A binder for this site has to cover exposed hydrophobic side chains that lie among charged residues, glutamines and open loop backbone. Burying the greasy parts can pay, but any polar group covered along the way gives up water and needs a new partner. The target here was a Clp protease N-terminal domain-containing protein from Enterococcus, and the binder was a helical minibinder of 67 residues. All structures and binding effects described here were computed, and none was measured.

Target sequence: MNIEKMTTTLQEAIAEAQQIAVTRKHQDIDIAHVWKIFLQPNHFGRNFYTDAGLDVESFEHEIDRLLDEYPVVSGGNVQYGQNLSQNFFRLLNEADQIRESFGDEFLSTEVVILALMKLKNYPLTVYLNKNGLSKKELRKNIEEMRGGERVTSQNQE

Starting binder: SLTDEERELIARAVPIIKRRRRRAAAGDDDDDDDEEELFRLMSKIILLIAGGNRPFLRRFRRELRSQ

A model of the two together, with the target as the first chain:
């Protein structure tokens, strides 16, 4: 995994997801924390899912449900947002493989979004499949959006 | 400059990453122990990079390129 080569947009999304975990008193940063950021107004992820035909407001509600169910830990010395969840680390590994298949030098937000579809048992993946989204169609949408360009710089998103 | 913890993190992670890259190039399967150890180390590395720790990122990149 070439974790040293993430786009600035992806790095910022992870940092913002960490702040959600801190605010909610969660020890781990999970996929749901990151997707909460991806679906913010004016974020690429929100437009991407909307264009794919998803009811994004309902998807946000599902993300919020998962965040509300995540373990809240209280105590004088508890550290929040200091670890990635196992699922989030696995997601990044899958995304790096997809990055290679696109010929990208840097790991981008849209590749991470596509990688979620590889985690077949994760609740958001199950939700997306039930709502008619597939990896094949999302990959096609990314390819059409790019028009053959590859992500070769840190700021290309 | 890097803290002792940051230096130790690089020292532990870089050999595992390089070994894993060599195994992938040879078509070998990953070592389960390497995967678990890498998870623990990379969780911290990713958060340092995402937090904008440029001295850490620069040192990490340099060590990955060495030999």
């Amino acid at each position: 995994m070439n974790i040293e080569k993430m786009t600035t947009t992806l790095q910022e999304a992870i940092a913002e997801a960490q702040q959600i975990a801190v605010t909610r008193k969660h020890q781990d940063i999970d996929i749901a924390h990151v997707w909460k950021i991806f679906l913010q107004p004016n974020h690429f992820g929100r437009n991407f899912y909307t264009d794919a035909g998803l009811d994004v407001e309902s998807f946000e509600h599902e993300i919020d449900r998962l965040l509300d169910e995540y373990p809240v830990v209280s105590g004088g010395n508890v550290q929040y947002g200091q670890n990635l969840s196992q699922n989030f680390f696995r997601l990044l590994n899958e995304a790096d493989q997809i990055r290679e298949s696109f010929g990208d030098e840097f790991l981008s937000t849209e590749v991470v979004i596509l990688a979620l579809m590889k985690l077949k048992n994760y609740p958001l993946t199950v939700y997306l499949n039930k709502n008619g989204l597939s990896k094949k169609e999302l990959r096609k949408n990314i390819e059409e959006m790019r028009g053959g360009e590859r992500v070769t710089s840190q700021n290309q998103e | 400059s890097l803290t002792d913890e940051e230096r130790e993190l690089i020292a532990r992670a870089v050999p595992i990453i390089k070994r894993r890259r060599r195994r992938a190039a040879a078509g070998d399967d990953d070592d389960d122990d390497d995967e678990e150890e890498l998870f623990r180390l990379m969780s911290k590395i990713i958060l340092l990079i995402a937090g904008g720790n440029r001295p850490f990122l620069r040192r990490f990149r340099r060590e990955l390129r060495s030999q």

In the starting model, the binder's second helix supplied most of the interface, with the first and third helices meeting the target's N-terminal loop. Each design was made from the running best and compared with it, beginning with this starting sequence.

## Design 1: R20I

R20I left computed binding about the same. Arg20, in the binder's first helix, had only grazed the target's Met1, and isoleucine found no lasting contact, so there was apparently little to lose.

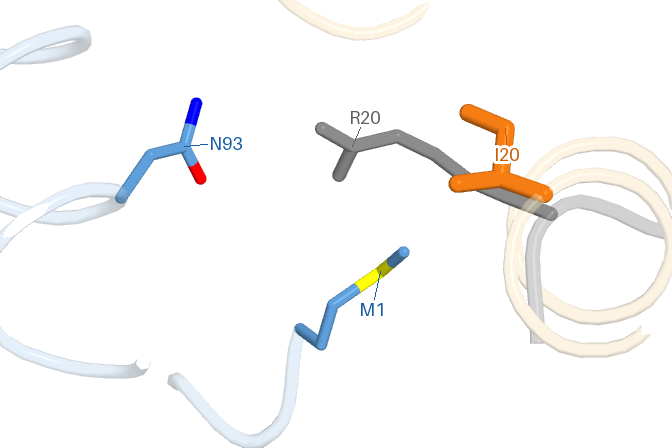
R20I near the target's Met1 and Asn93, with the old side chain gray, the new one orange and target residues blue. Here and below, any dashes link polar atoms that lie close in one sampled model; the description keeps to bonds found in a majority of the models.

## Design 2: I49Y

With I49Y, computed binding fell sharply. Ile49, in the binder's second helix, had rested on the target's Met6. Tyrosine spread across target residues Ile3 to Met6 and hydrogen-bonded to the backbone of Glu4 and Met6. However, the binder's Ala50 lost the target's Gln11, and its Leu57 and Phe60 lost Glu4. The large ring may have made its contacts by displacing its neighbors.

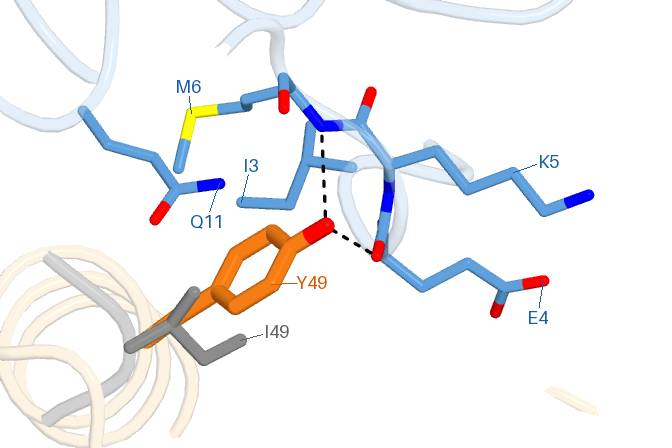
I49Y beside the target's Ile3, Glu4, Lys5, Met6 and Gln11.

## Design 3: A50D

A50D sent computed binding far down. The small Ala50 of the second helix had fitted against the target's helical Gln11 and Ile14. With aspartate, the complex could not be modelled reliably. A plausible cause was the cost of forcing a larger, charged group against a hydrophobic side chain.

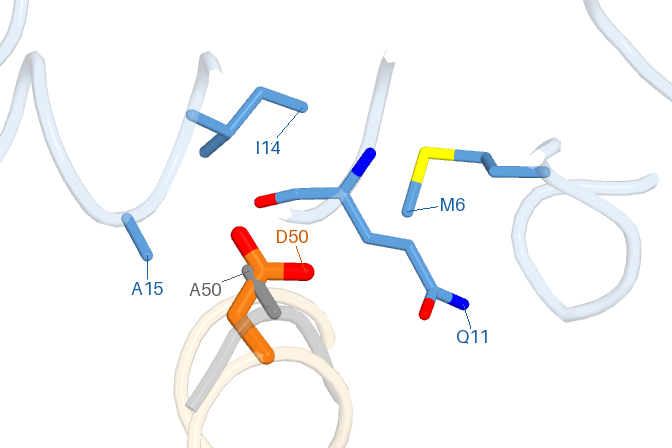
A50D with the target's Met6, Gln11, Ile14 and Ala15.

## Design 4: R20L

Computed binding held steady with R20L. Like isoleucine, leucine gave up arginine's faint touch on the target's Met1 and made no stable replacement. Extra hydrophobicity at this edge seemed to offer nothing.

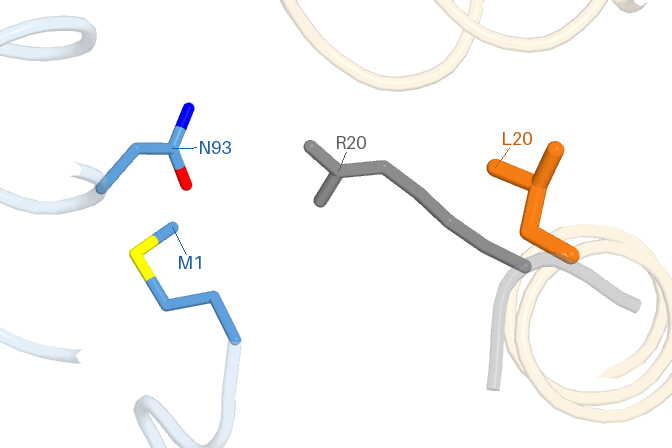
R20L near the target's Met1 and Asn93.

## Design 5: F60Y

F60Y made no real difference to computed binding. Both rings, projecting from the binder's third helix, lay against the target's Glu4, and the added hydroxyl found no hydrogen bond on the target. The salt bridge from the binder's Arg21 to Glu4 disappeared without an evident penalty.

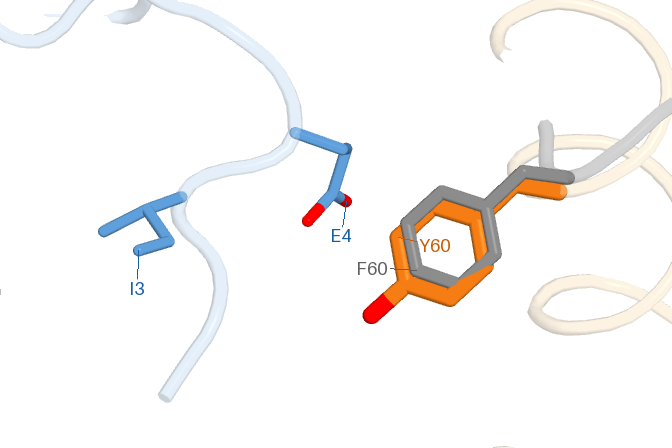
F60Y beside the target's Ile3 and Glu4.

## Design 6: F39W

After F39W, computed binding was essentially unchanged. Phe39, in the second helix, had covered the target's Ser85, Gln86 and Phe89, where a loop runs into a helix. Tryptophan kept that packing and added a hydrogen bond to the target's Leu84 backbone. The site evidently had room for a larger ring, though the extra contact brought no net gain.

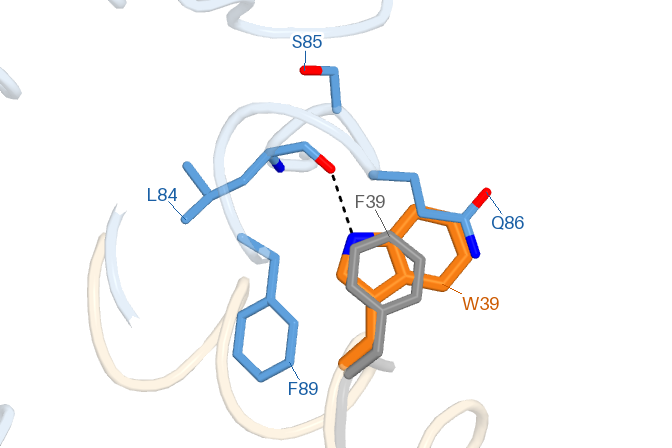
F39W with the target's Leu84, Ser85, Gln86 and Phe89.

## Design 7: L47H

L47H lowered computed binding. From the second helix, Leu47 had reached the target's Ile29 and the loop of Gln82, Asn83 and Leu84, whereas histidine touched only Gln82. The binder's Ala50 also lost the target's Gln11. New contacts elsewhere, including a hydrogen bond from the binder's Arg20 to the target's Asn93, did not compensate. A flat, polar ring probably suited this partly greasy spot poorly.

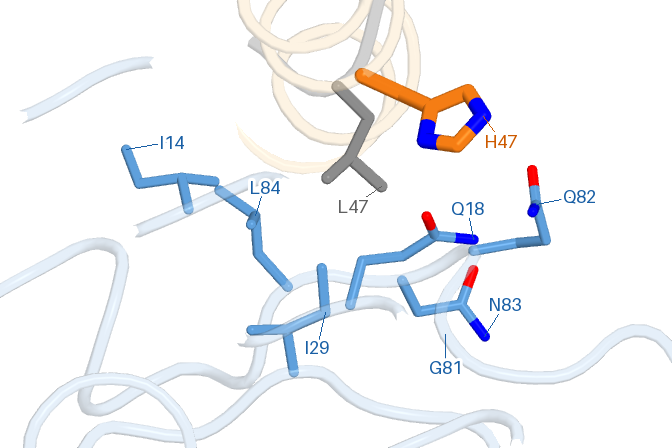
L47H near the target's Ile29, Gln82, Asn83 and Leu84.

## Design 8: L64Y

Computed binding went down with L64Y. Tyrosine lay against the target's Glu4, as Leu64 had near the end of the third helix. But the binder's Arg21 lost its polar links to the target's Asn2 and Glu4, and its Arg65 came close to the target's similarly charged Lys5. The ring may have shifted how the binder met this loop.

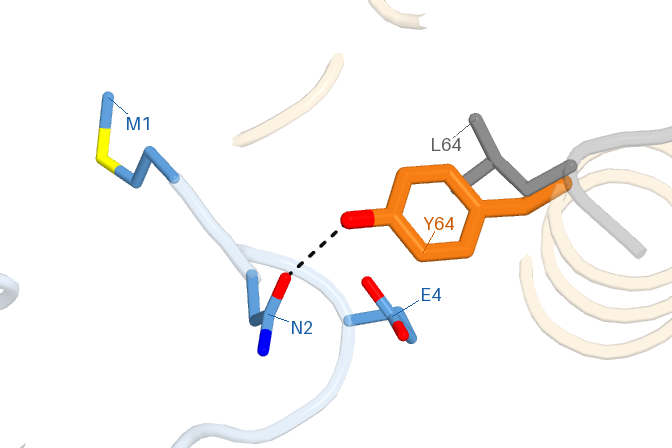
L64Y beside the target's Met1, Asn2 and Glu4.

## Design 9: L47P

L47P also brought computed binding down. Proline touched the same target residues as leucine, and the binder's Ser43 and Lys44 gained hydrogen bonds to the target's Leu84 and Asn83, although Ser43 lost its packing on Leu84. These contacts did not readily explain the drop. Proline lacks the backbone NH that a helix needs, so it may have strained the binder's main contact helix.

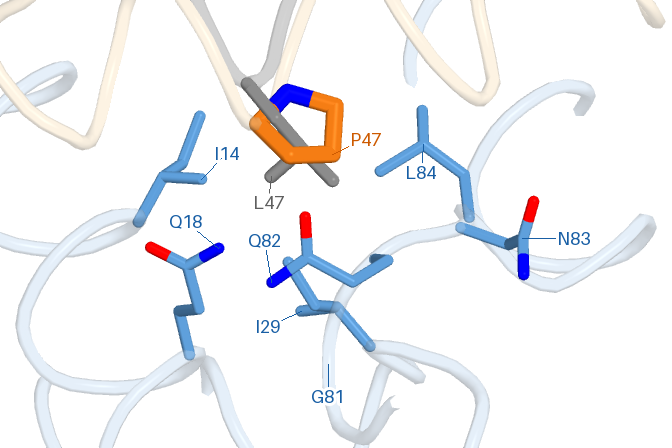
L47P near the target's Ile29, Gln82, Asn83 and Leu84.

## Design 10: F39H

For F39H, computed binding stayed roughly level. Histidine kept phenylalanine's packing on the target's Gln86 and Phe89 but lost Ser85, and the binder's Ser43 stopped packing against the target's Leu84. A smaller, more polar ring appeared adequate here.

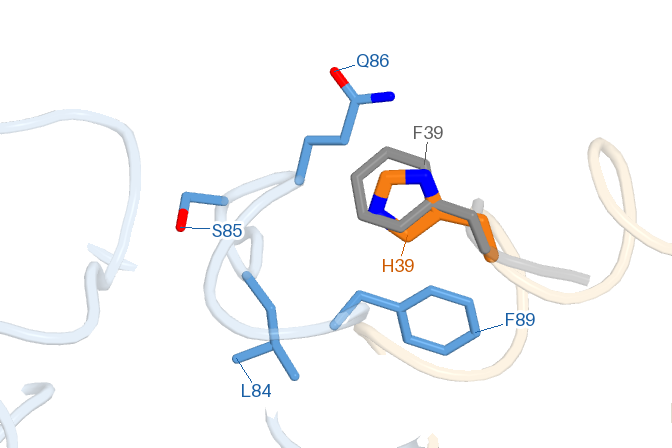
F39H with the target's Leu84, Ser85, Gln86 and Phe89.

## Design 11: L64N

L64N caused a large fall in computed binding. Asparagine did not maintain leucine's contact with the target's Glu4, and the binder's Arg21 again lost its links to Asn2 and Glu4. Since tyrosine had also failed to match it, leucine's shape and nonpolar character both seemed to matter.

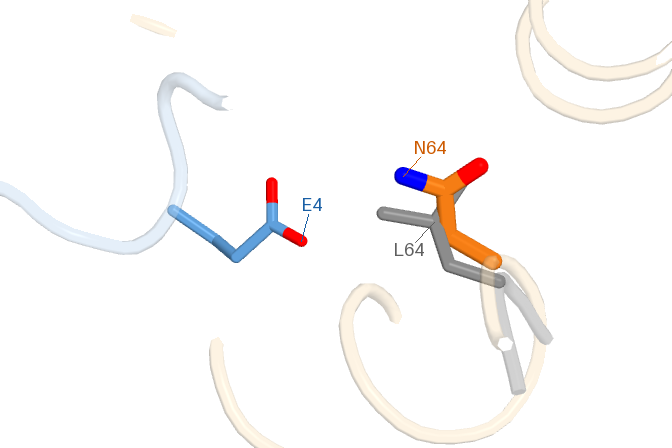
L64N near the target's Glu4.

## Design 12: F39Y

F39Y raised computed binding. Tyrosine preserved the packing on the target's Ser85, Gln86 and Phe89 and added hydrogen bonds to the backbone of Leu84 and Gln86. The binder's Ile45 and Ile49 also gained contact with the target's Ile3.

A hydroxyl can both donate and accept hydrogen bonds, which probably let it satisfy this stretch of backbone more fully than tryptophan's NH, a donor only. This design became the running best, carrying Tyr39 forward.

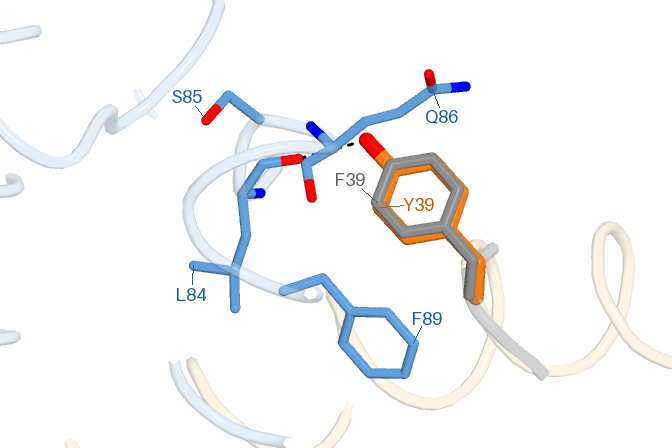
F39Y with the target's Leu84, Ser85, Gln86 and Phe89.

## Design 13: L57K

Computed binding went up with L57K. Leu57, in the third helix, had leaned on the target's Glu4, while the long, flexible lysine hydrogen-bonded to Gln154 near the target's C-terminus. The binder's Arg20 and Leu38 now packed against the target's Met1, and its Tyr39 against Leu84. In exchange, the binder lost Arg21's salt bridge, Ile45's contact with Ile3 and Ile46's with Phe89.

The gain could have come from the new polar partner, the wider resettling or both. The running best now carried F39Y/L57K.

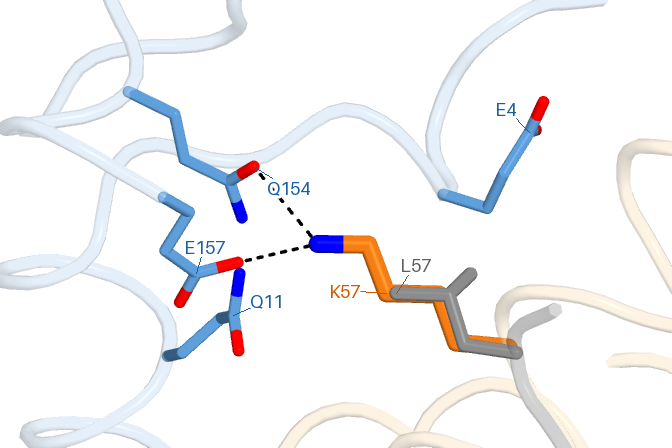
L57K with the target's Glu4, Gln11, Gln154 and Glu157.

## Design 14: L64F

With L64F, computed binding dropped steeply. Leu64 by now only brushed the target's Glu4, and phenylalanine did little more with Asn2 and Glu4. The binder's Arg20 and Leu38 both lost the target's Met1. Leucine's importance therefore looked indirect, perhaps lying in how it held the binder's helices around the target's N-terminus.

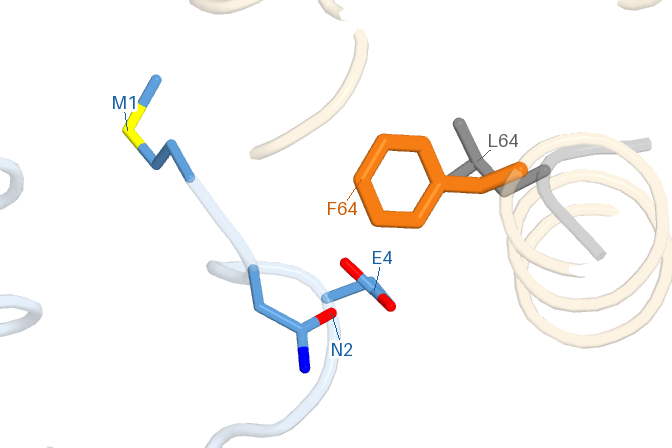
L64F beside the target's Met1, Asn2 and Glu4.

## Design 15: L47V

L47V kept computed binding about where it was. Of leucine's target partners, the shorter valine retained only Asn83, and the binder's Ala50 lost Gln11. Leucine's full reach was apparently dispensable, which suggested that histidine and proline had suffered more from polarity and backbone geometry, respectively, than from missing contacts. The running best kept Leu47.

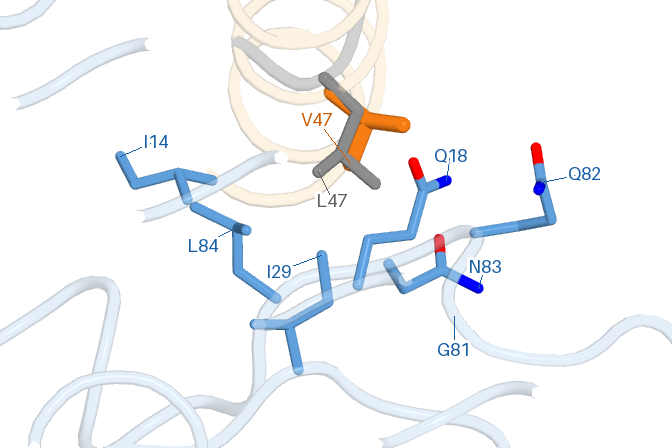
L47V near the target's Ile29, Gln82, Asn83 and Leu84.

## Design 16: M42L

M42L took computed binding down a long way. Leucine in this second-helix position still touched the target's Ile3 and Phe89, as methionine had. Around it, the binder's Ile45 and Phe60 gained Ile3, its Arg61 moved from Lys5 to Glu4, and its Arg20 and Leu38 lost Met1. Methionine's flexible, unbranched chain may have fitted where a branched one forced the interface to rearrange.

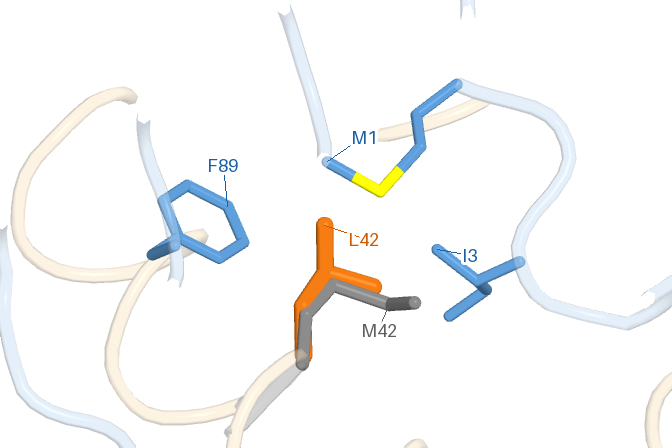
M42L with the target's Met1, Ile3 and Phe89.

## Design 17: F60Y

On the F39Y/L57K background, F60Y reduced computed binding. The ring still lay against the target's Glu4, but the binder's Arg20 and Leu38 lost Met1 and its Leu47 lost Asn83. The mutation had been neutral in the starting design, so its cost may have come from disturbing the Met1 packing that arrived with Lys57.

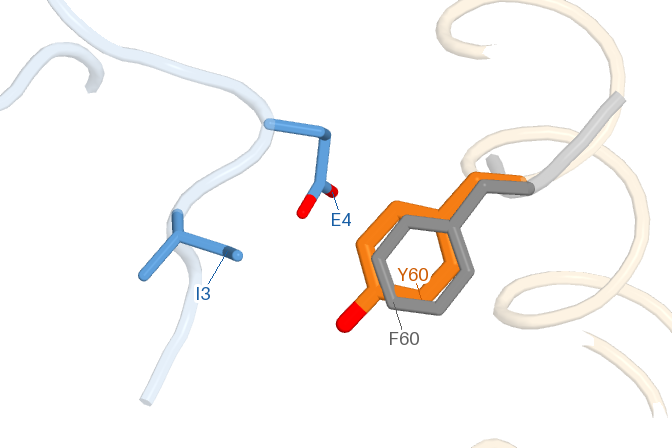
F60Y beside the target's Ile3 and Glu4.

## Design 18: Y39L

Computed binding declined heavily with Y39L. Leucine still touched the target's Gln86 and Phe89 but gave up the backbone hydrogen bonds and the packing on Leu84 and Ser85. The binder also lost contacts with the target's Met1 and Asn83, and regaining Arg21's salt bridge did not make up for it. The position seemed to favor a ring, especially one with a hydroxyl.

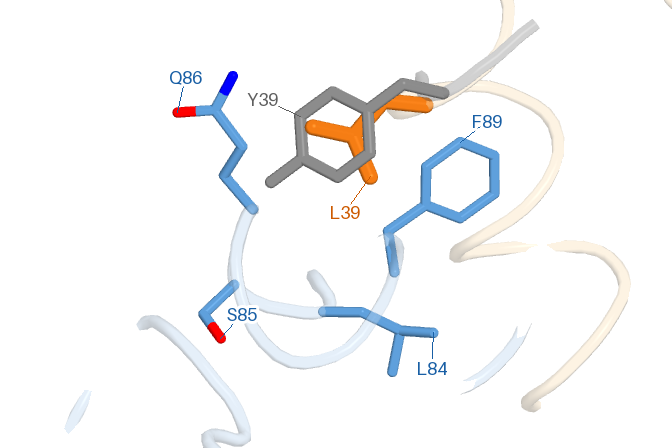
Y39L with the target's Leu84, Ser85, Gln86 and Phe89.

## Design 19: S43V

S43V cut computed binding severely. Ser43, in the second helix, had nestled against the target's Leu84 and hydrogen-bonded to its backbone. Valine yielded no dependable model of the complex. It lacks the hydroxyl and adds branched bulk, and either change could have spoiled this close approach.

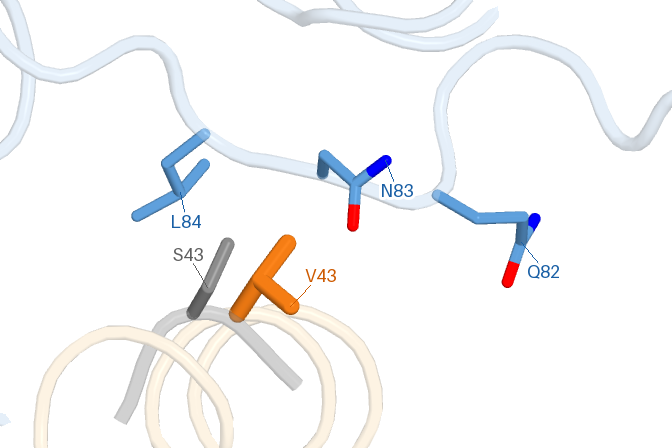
S43V near the target's Gln82, Asn83 and Leu84.

## What this target wants

The overall best was design 13, F39Y/L57K, with computed binding far above the start and a confidently predicted interface.

Final binder: SLTDEERELIARAVPIIKRRRRRAAAGDDDDDDDEEELYRLMSKIILLIAGGNRPFKRRFRRELRSQ

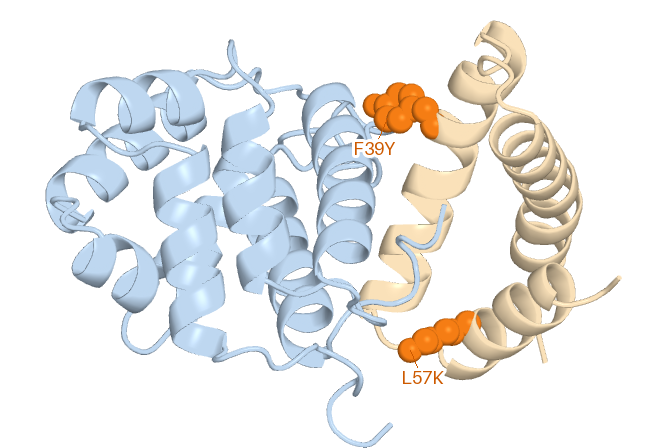
The final complex, with the target pale blue, the binder pale orange and the mutated side chains as orange spheres.

The predictions favored an interface carried by the binder's second helix. Position 39 did best with tyrosine, which covered the target's Phe89 while bonding to the Leu84 and Gln86 backbone. Met42 was preferred to leucine against the target's Ile3 and Phe89, and the untested Ile46 added hydrophobic packing. Ser43 offered a small polar group to the target's Leu84 backbone, position 47 accepted leucine or valine, and the compact Ile49 and Ala50 suited the target's Met6 and Ile14, respectively.

On the third helix, the predictions favored Lys57 reaching the target's Gln154, with Phe60 and Leu64 retained. They argued against charge at binder position 50, valine at 43, histidine or proline at 47, a bulky ring at 49 and aromatic or polar replacements at 64. Added contacts alone were a poor guide, since a side chain could gain several while the rest of the interface lost its fit.